Designing an antibody Fv against cytochrome b561

Our target was cytochrome b561 from Pseudomonadaceae, possibly just one domain of it: MIRFHGQAATHNAGLLIGRLCRHFHHKGSIETMEDGAQVRFDFGQCRMRAVAEHLLLDCQVADEPAGQRMRFVLEDHLLRFARHETLQLEWQAAPLEDDA

We started from this Fv, with each chain numbered sequentially: VH: EVQLQESGPSLVKPSQTLSLTCSVTGDSVADYFWSWIRKFPGNKLEYMGYINDQGDTLYHPSLKSRISITRDTSKNQYYLQLNSVTTEDTATYYCARWLDGYWGQGTSVTVSS VL: DIVLTQSPATLSVTPGDSVSLSCRASQSINYGLHWYQQKSHESPRLLIKYASSRMSGIPSRFSGSGSGTDFTLSINSVETEDFGMYFCQQDYRQRSTFGGGTKLEIK

Here is the predicted structure of the unmutated complex.
Amino acid sequence: MIRFHGQAATHNAGLLIGRLCRHFHHKGSIETMEDGAQVRFDFGQCRMRAVAEHLLLDCQVADEPAGQRMRFVLEDHLLRFARHETLQLEWQAAPLEDDA
Amino acid sequence: EVQLQESGPSLVKPSQTLSLTCSVTGDSVADYFWSWIRKFPGNKLEYMGYINDQGDTLYHPSLKSRISITRDTSKNQYYLQLNSVTTEDTATYYCARWLDGYWGQGTSVTVSS
Amino acid sequence: DIVLTQSPATLSVTPGDSVSLSCRASQSINYGLHWYQQKSHESPRLLIKYASSRMSGIPSRFSGSGSGTDFTLSINSVETEDFGMYFCQQDYRQRSTFGGGTKLEIK
């Protein structure tokens, strides 16, 4: 199990989350919530949140190839949906779980 | 359930304009990316272009001088217009929602005098 | 444009055989490769997106693999309903192109 985070500065995080949810509705499970949504793919899951002027992504995948696929799929869709802004996603590994 | 259905003429004369309609049920045309794809005789597929959720379009470069994709959100339809057709535009034309498996059944168009 | 080269052009098999269909891209498309099946008089059916993600309702005998430039669709134990055309599509950077197709036919 690998966790990693993504973030992008944007004024349109809510709109981008909405577009992602509409597009992925028939591929995987979508759960909407007040500040975002969670999407489940066969290769992993992503929690998306609109917080202040940021889009936040919290991803969980089984292995590194699935992580590469998750990042590619999310970037591909977000760049298409972010029509009039230059969206830059920055990715980082999640903190180590057990501190050991 | 999302369903797409193409409609329009099956025969168009050279130099005329081909106009096709995609009627959508089950979801709003205003919310997604909507494509036109065609299949030539000999099983060659060509992605023609799309109209997105903001009404913006992207077209295949070889078609950009002749193609127009538009929509009418009140009728839940989007349209293909292809100007100055030749016999090389003879194909089966499909409407499809971007990359989620929803396609129309296709409409066969012949360009012939 | 990114050219997709599918091979073989025709594949003649007996039901029960396992087969692999190749799609090669002229430049890297990362995981941006999708597979379709098209039977006579039907619209294309999306089987697999992003190289290996099988669509809901697609039998598990279909699987996809690859990244970059070399991609494979595998069908384990072909059934009679599987005969038809198979196309790969790349949709990288919104200049989508299709491969020329592989015809899977009964021997």

Every structure and binding outcome here came from computation, and none was measured.

The first mutant carried H:N52Q, where H: marks the heavy chain, L: marks the light chain, and residues without a prefix are the target's. In CDR-H2, H:N52 only grazed R83. The predicted effect on affinity was beneficial. The glutamine packed against R83, probably because its extra methylene let it span the gap. This mutant became the parent, the best design so far, on which further substitutions were made.

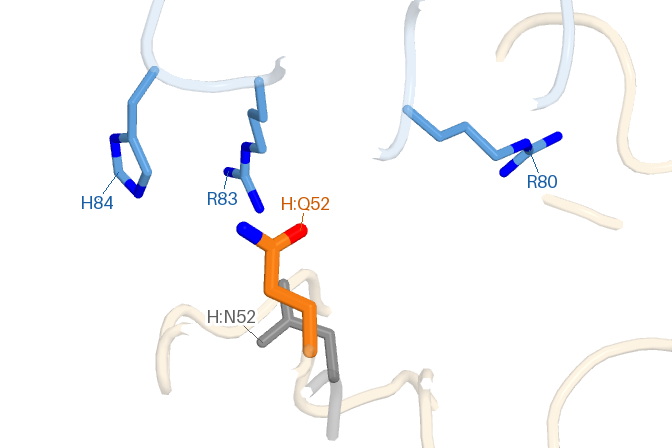
H:N52Q near R80, R83 and H84, with the old side chain gray, the new one orange and target residues blue. The close-ups each come from a single predicted structure, whose polar contacts are dashed; only those that persist from model to model count as bonds in the text.

Next came H:D56S with H:L99Q. In the parent, H:D56 of CDR-H2 hydrogen bonded to H84, while H:L99 of CDR-H3 brushed H23. Due to this pair, the modeled interaction was undermined. The glutamine found a hydrogen bond to H77, but the serine held no lasting contact, and H:D53 stopped packing on R19. Removing an acid from a basic neighborhood may have been the cost, though neither substitution was tested alone.

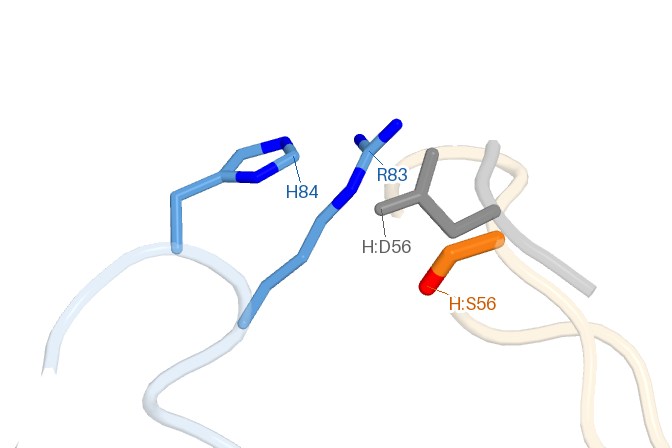
H:D56S beside R83 and H84.

We then turned to L:N30Q with L:D91S. L:N30 of CDR-L1 lay against F72, and L:D91 of CDR-L3 held R80 through a salt bridge and a backbone hydrogen bond. When these were modeled, the complex was destabilized. The glutamine still met F72 and the serine kept the backbone bond, but the salt bridge was gone. That made the missing charge the likelier culprit.

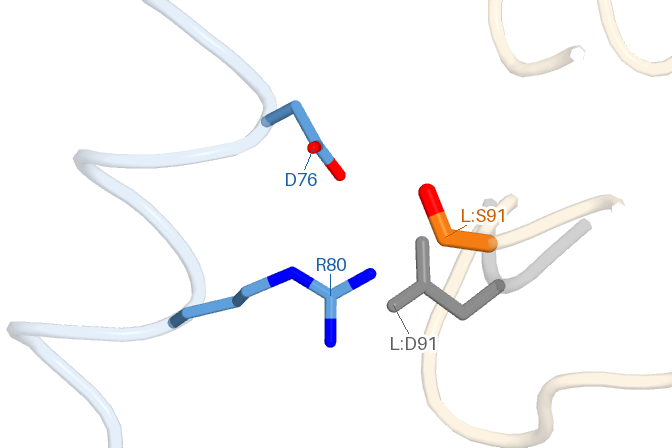
L:D91S with D76 and R80.

L:D91H changed the same partner of R80, this time by itself. With it, the binder was expected to bind far less tightly. No reliable pose emerged, so there were no new contacts to inspect. Histidine, like serine, lacks a negative charge, and both results fit the idea that R80 needs a carboxylate here.

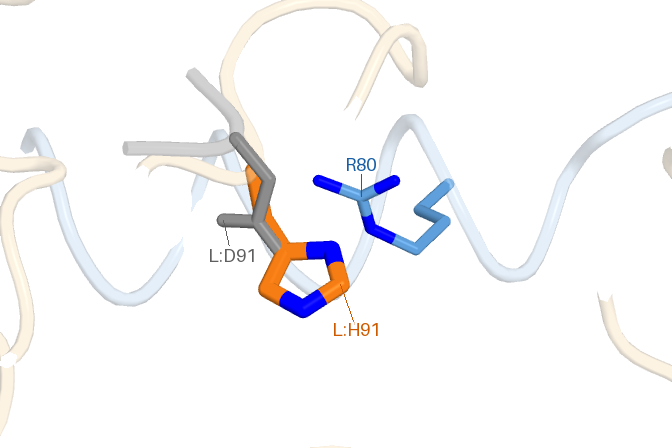
L:D91H next to R80.

In CDR-L2, L:S53R replaced a serine that hydrogen bonded to D42. The binder now appeared, in the prediction, to bind much less tightly, and it could not be placed with confidence. Arginine might seem a good match for an aspartate, but R69 was also nearby, and a long, positive side chain may have been crowded or repelled.

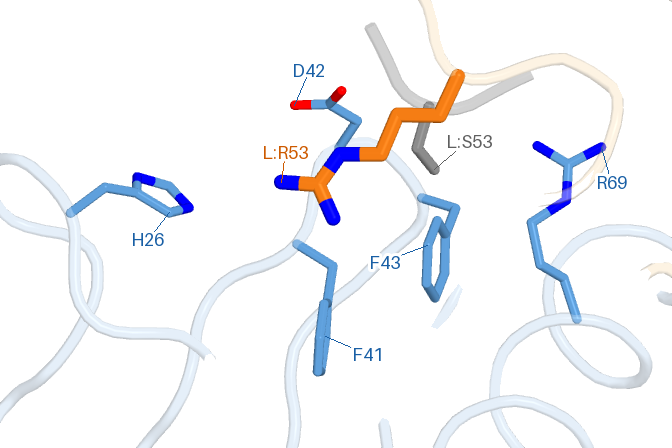
L:S53R among H26, F41, D42, F43 and R69.

L:G32Y put an aromatic ring in CDR-L1 where a glycine had only skimmed F72. The computed effect on affinity was strongly detrimental. Again the model gave no trustworthy pose. A position with little contact need not have room to spare, and this one may have needed glycine's small size or its backbone freedom.

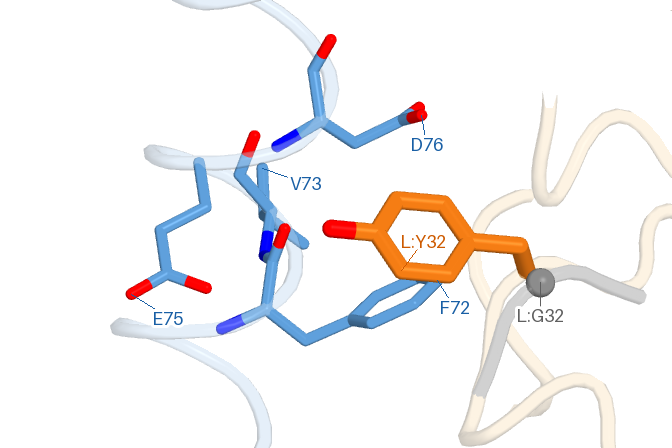
L:G32Y superimposed on the parent's pose, with F72, V73, E75 and D76.

Back in CDR-H2, H:D53G removed an aspartate that packed on R19 and formed a salt bridge with it. Due to this substitution, the predicted interaction was severely undermined. The binding pose became uncertain. The simplest reading was that the charge pair helped anchor the loop, although glycine may also have made the loop floppier.

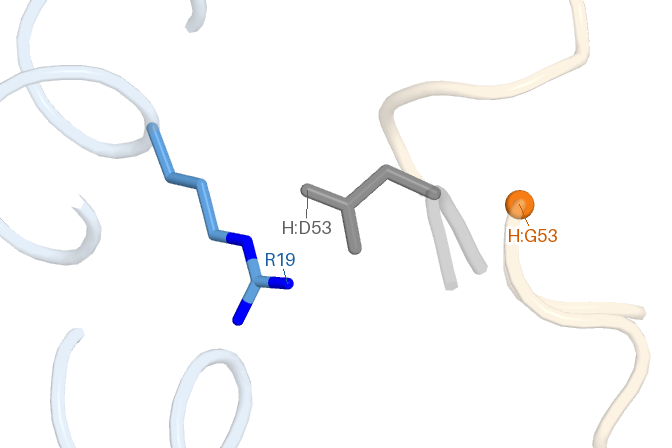
H:D53G facing R19.

The following mutant combined H:Y32W and L:S56T. H:Y32 of CDR-H1 rested on R22, and L:S56 of CDR-L2 made only glancing contact with H26. When the two were modeled, the complex lost stability. The tryptophan packed on H23 and F81 instead of R22, the threonine had no steady partner, and L:K49 ended up close to the similarly charged K27. Either the relocated ring or that repulsion could have outweighed the new packing.

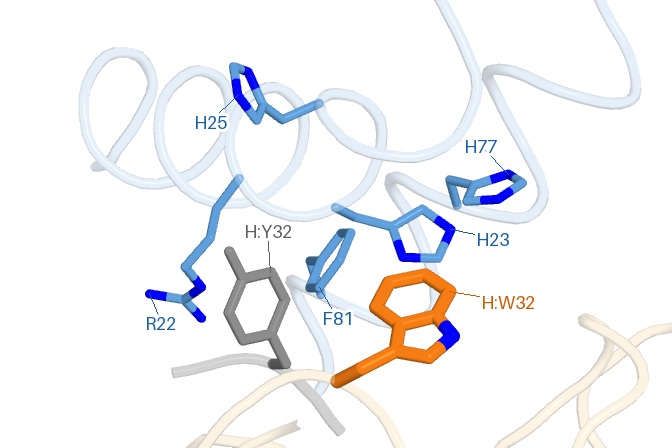
H:Y32W among R22, H23, H25, H77 and F81.

L:Y31A trimmed a CDR-L1 tyrosine that hydrogen bonded to Q68 and packed on Q68, R69 and F72. With alanine there, the binder was expected to bind less tightly. The methyl group reached only F72. Elsewhere H:R97 and H:Y102 picked up hydrogen bonds to H26, but these apparently could not make up for leaving that stretch of helix uncovered.

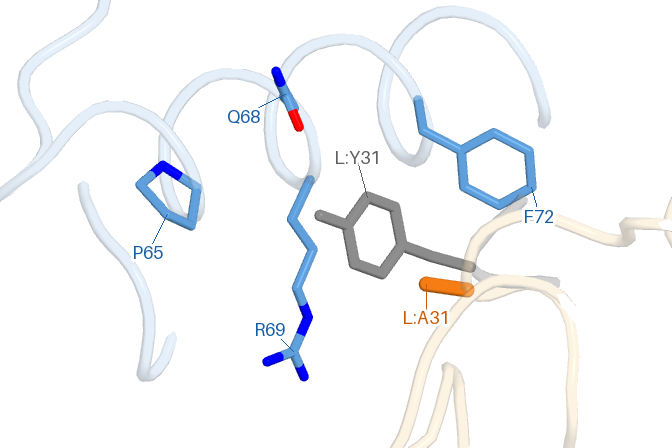
L:Y31A with P65, Q68, R69 and F72.

H:Y50N altered a CDR-H2 tyrosine that sat at the fringe of R80. In the model, this binder appeared to hold the target less tightly. The asparagine made no consistent contact, while H:Y32 gained a hydrogen bond to the backbone of R22. So small a loss of contact hardly explained the result; perhaps the ring also supported neighboring binder residues.

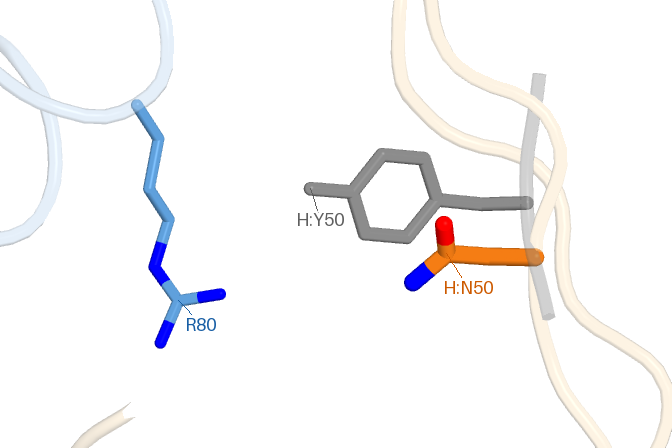
H:Y50N near R80.

That same tyrosine was changed by H:Y50R, together with L:N30D at the asparagine lying against F72. The predicted effect on affinity was sharply detrimental. The complex had no dependable pose. An arginine beside R80 could have been repelled, and a charge against a phenyl ring could have been costly to desolvate, but we could not separate the two.

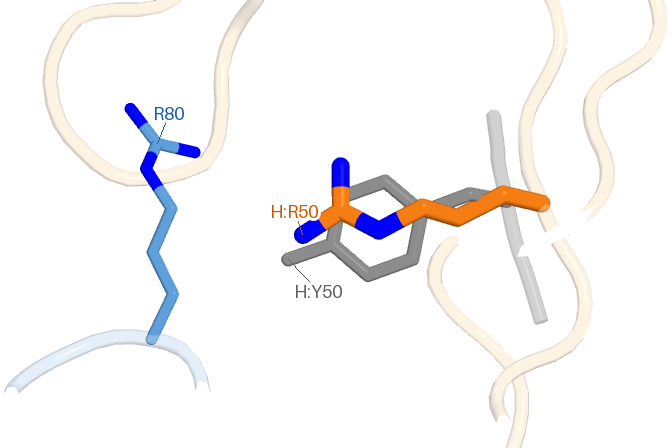
H:Y50R alongside R80.

H:L99E revisited the CDR-H3 leucine that just reached H23. Due to this substitution, the computed interaction was reinforced. The glutamate hydrogen bonded to both H23 and H77. These bonds seemed to outweigh its closeness to the acidic D76, along with lost packing of H:F33 on R80 and H:D53 on R19. Glutamine had also reached H77, but it was uncharged and had come with H:D56S. The glutamate mutant became the parent.

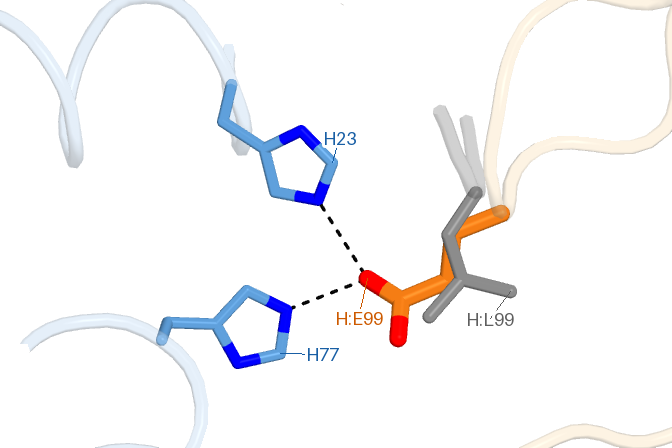
H:L99E with H23 and H77.

On that background we examined H:F33I with L:Y31L. H:F33 of CDR-H1 packed on F81, and L:Y31 still covered Q68, R69 and F72, with its hydrogen bond to Q68. When this pair was modeled, the complex was destabilized. The isoleucine merely brushed H23, R80 and F81, the leucine packed only on Q68 and F72, and L:Y50 let go of H77. H:D56 gained a salt bridge to R19, but thinner packing in both chains probably mattered more.

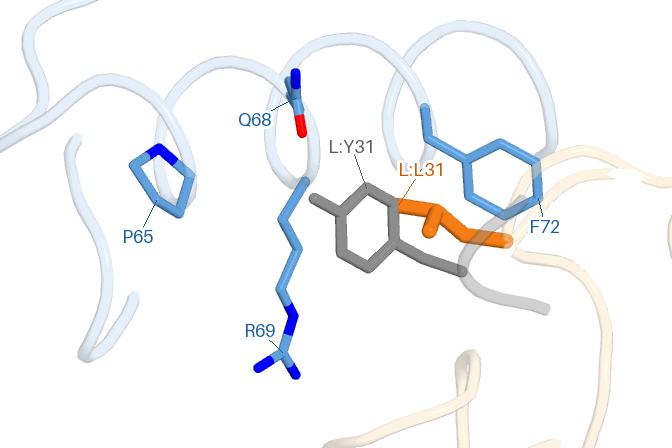
L:Y31L with P65, Q68, R69 and F72.

Another mutant joined H:D53W to L:Y50N. By now H:D53 formed salt bridges with R19 and R22, while L:Y50 of CDR-L2 packed on F72, V73 and H77 and hydrogen bonded to H77. With both replaced, the binder was expected to bind far less tightly. The tryptophan lay against R19 and F81 but offered no charge, and the asparagine scarcely reached the helix. H:D31 gained a salt bridge to R22, yet giving up an acid and an aromatic anchor together was probably too much.

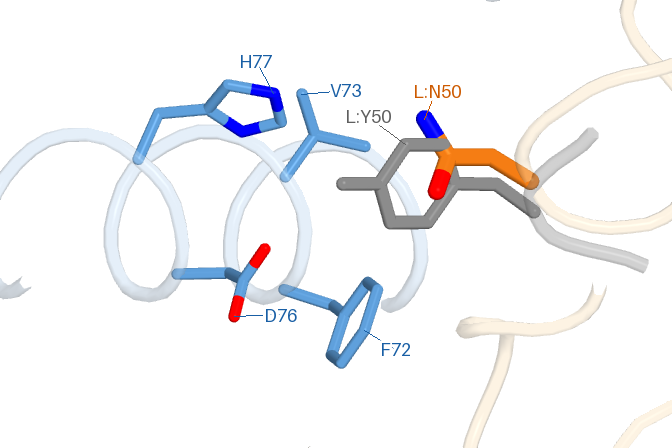
L:Y50N opposite F72, V73, D76 and H77.

L:G32S returned to the glycine at the edge of F72. With serine, the modeled binder appeared to bind much less tightly. The serine did pack on F72, and H:E99 gained a backbone hydrogen bond to K27, while L:Q94 lost its packing on R80. Those contacts did not account for so large a drop. Taken with the tyrosine result, it suggested that even a small side chain disturbs this loop or its fit.

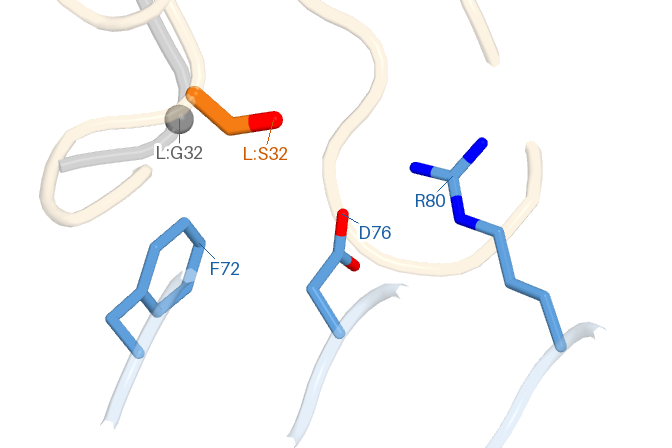
L:G32S near F72, D76 and R80.

Then came L:Y31I with L:S53I, replacing the tyrosine over Q68, R69 and F72 and the serine bonded to D42. The predicted effect on affinity was beneficial. Both old hydrogen bonds disappeared, but L:I31 kept the tyrosine's packing partners, and L:I53 packed on R69 as well. Elsewhere H:E99 formed a salt bridge with K27, H:Q52 bonded to the backbone of R80, and H:F33 regained R80, although H:D53 lost R22 and L:Y50 lost its bond to H77.

Alanine and leucine at L:31 had both missed R69, so nonpolar contact with that arginine's long side chain may have been what counted. Neither isoleucine could take the credit alone, and both were carried into the new parent.

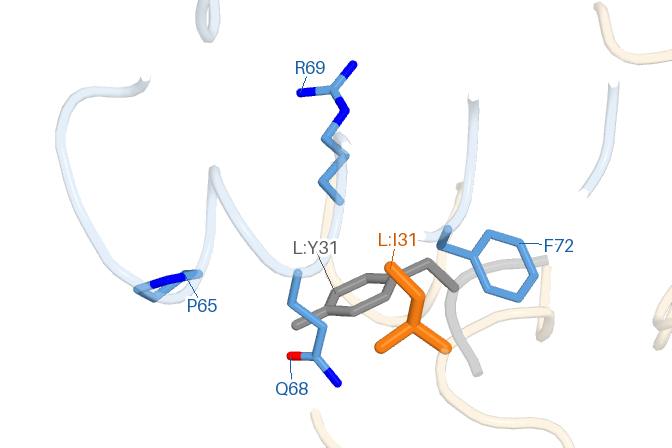
L:Y31I with P65, Q68, R69 and F72.

H:Y32K changed the CDR-H1 tyrosine, which in this parent rested on H26. Due to the lysine, the predicted interaction was undermined. It only grazed R22 and H23, and both the bond from H:Q52 to R19 and the salt bridge from H:E99 to K27 were lost. A flexible, positive side chain was probably a poor substitute for a ring on this basic surface.

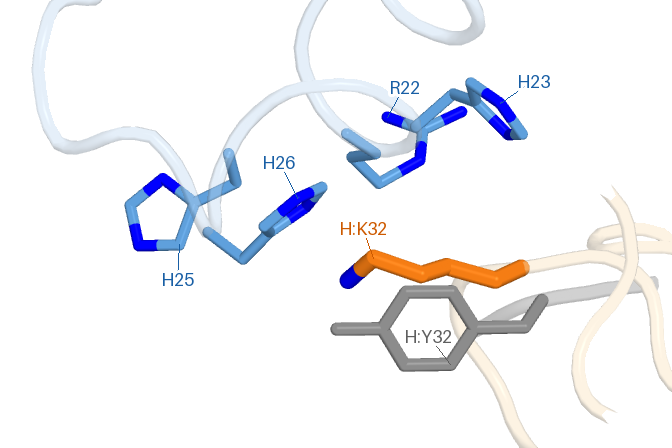
H:Y32K among R22, H23, H25 and H26.

The best design overall carried H:N52Q, H:L99E, L:Y31I and L:S53I. It was predicted to bind far better than the starting Fv, and its interface was modeled with confidence.

Its sequence was: VH: EVQLQESGPSLVKPSQTLSLTCSVTGDSVADYFWSWIRKFPGNKLEYMGYIQDQGDTLYHPSLKSRISITRDTSKNQYYLQLNSVTTEDTATYYCARWEDGYWGQGTSVTVSS VL: DIVLTQSPATLSVTPGDSVSLSCRASQSINIGLHWYQQKSHESPRLLIKYASIRMSGIPSRFSGSGSGTDFTLSINSVETEDFGMYFCQQDYRQRSTFGGGTKLEIK

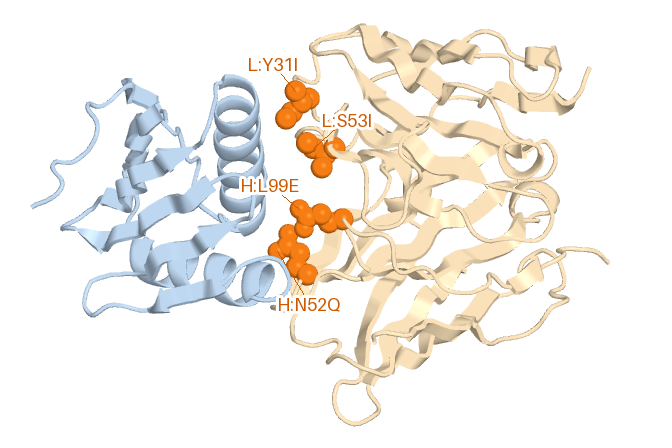
The whole final complex, with the target pale blue, the binder pale orange and side chains that differ from the start as orange spheres.

So what did this target want? The predictions favored acids facing its basic and histidine residues: H:D53 at R19, H:D56 at R83, L:D91 at R80, and H:E99 at H23, H77 and K27. At H:52 they preferred glutamine, whose amide reached R19 and the backbone of R80.

They also favored close packing along the helices, with isoleucines at L:31 and L:53 on R69, and L:Y50 on F72 and V73. The best design kept H:Y32 on H26, H:F33 on R80 and F81, and H:Y50 bonded to R80. H:W98 and L:Y92 supplied further aromatic packing, though neither was varied.

What the predictions disfavored was removing those acids, placing positive charges near the target's arginines, shrinking the aromatics at H:33, H:50 and L:50, or replacing the glycine at L:32.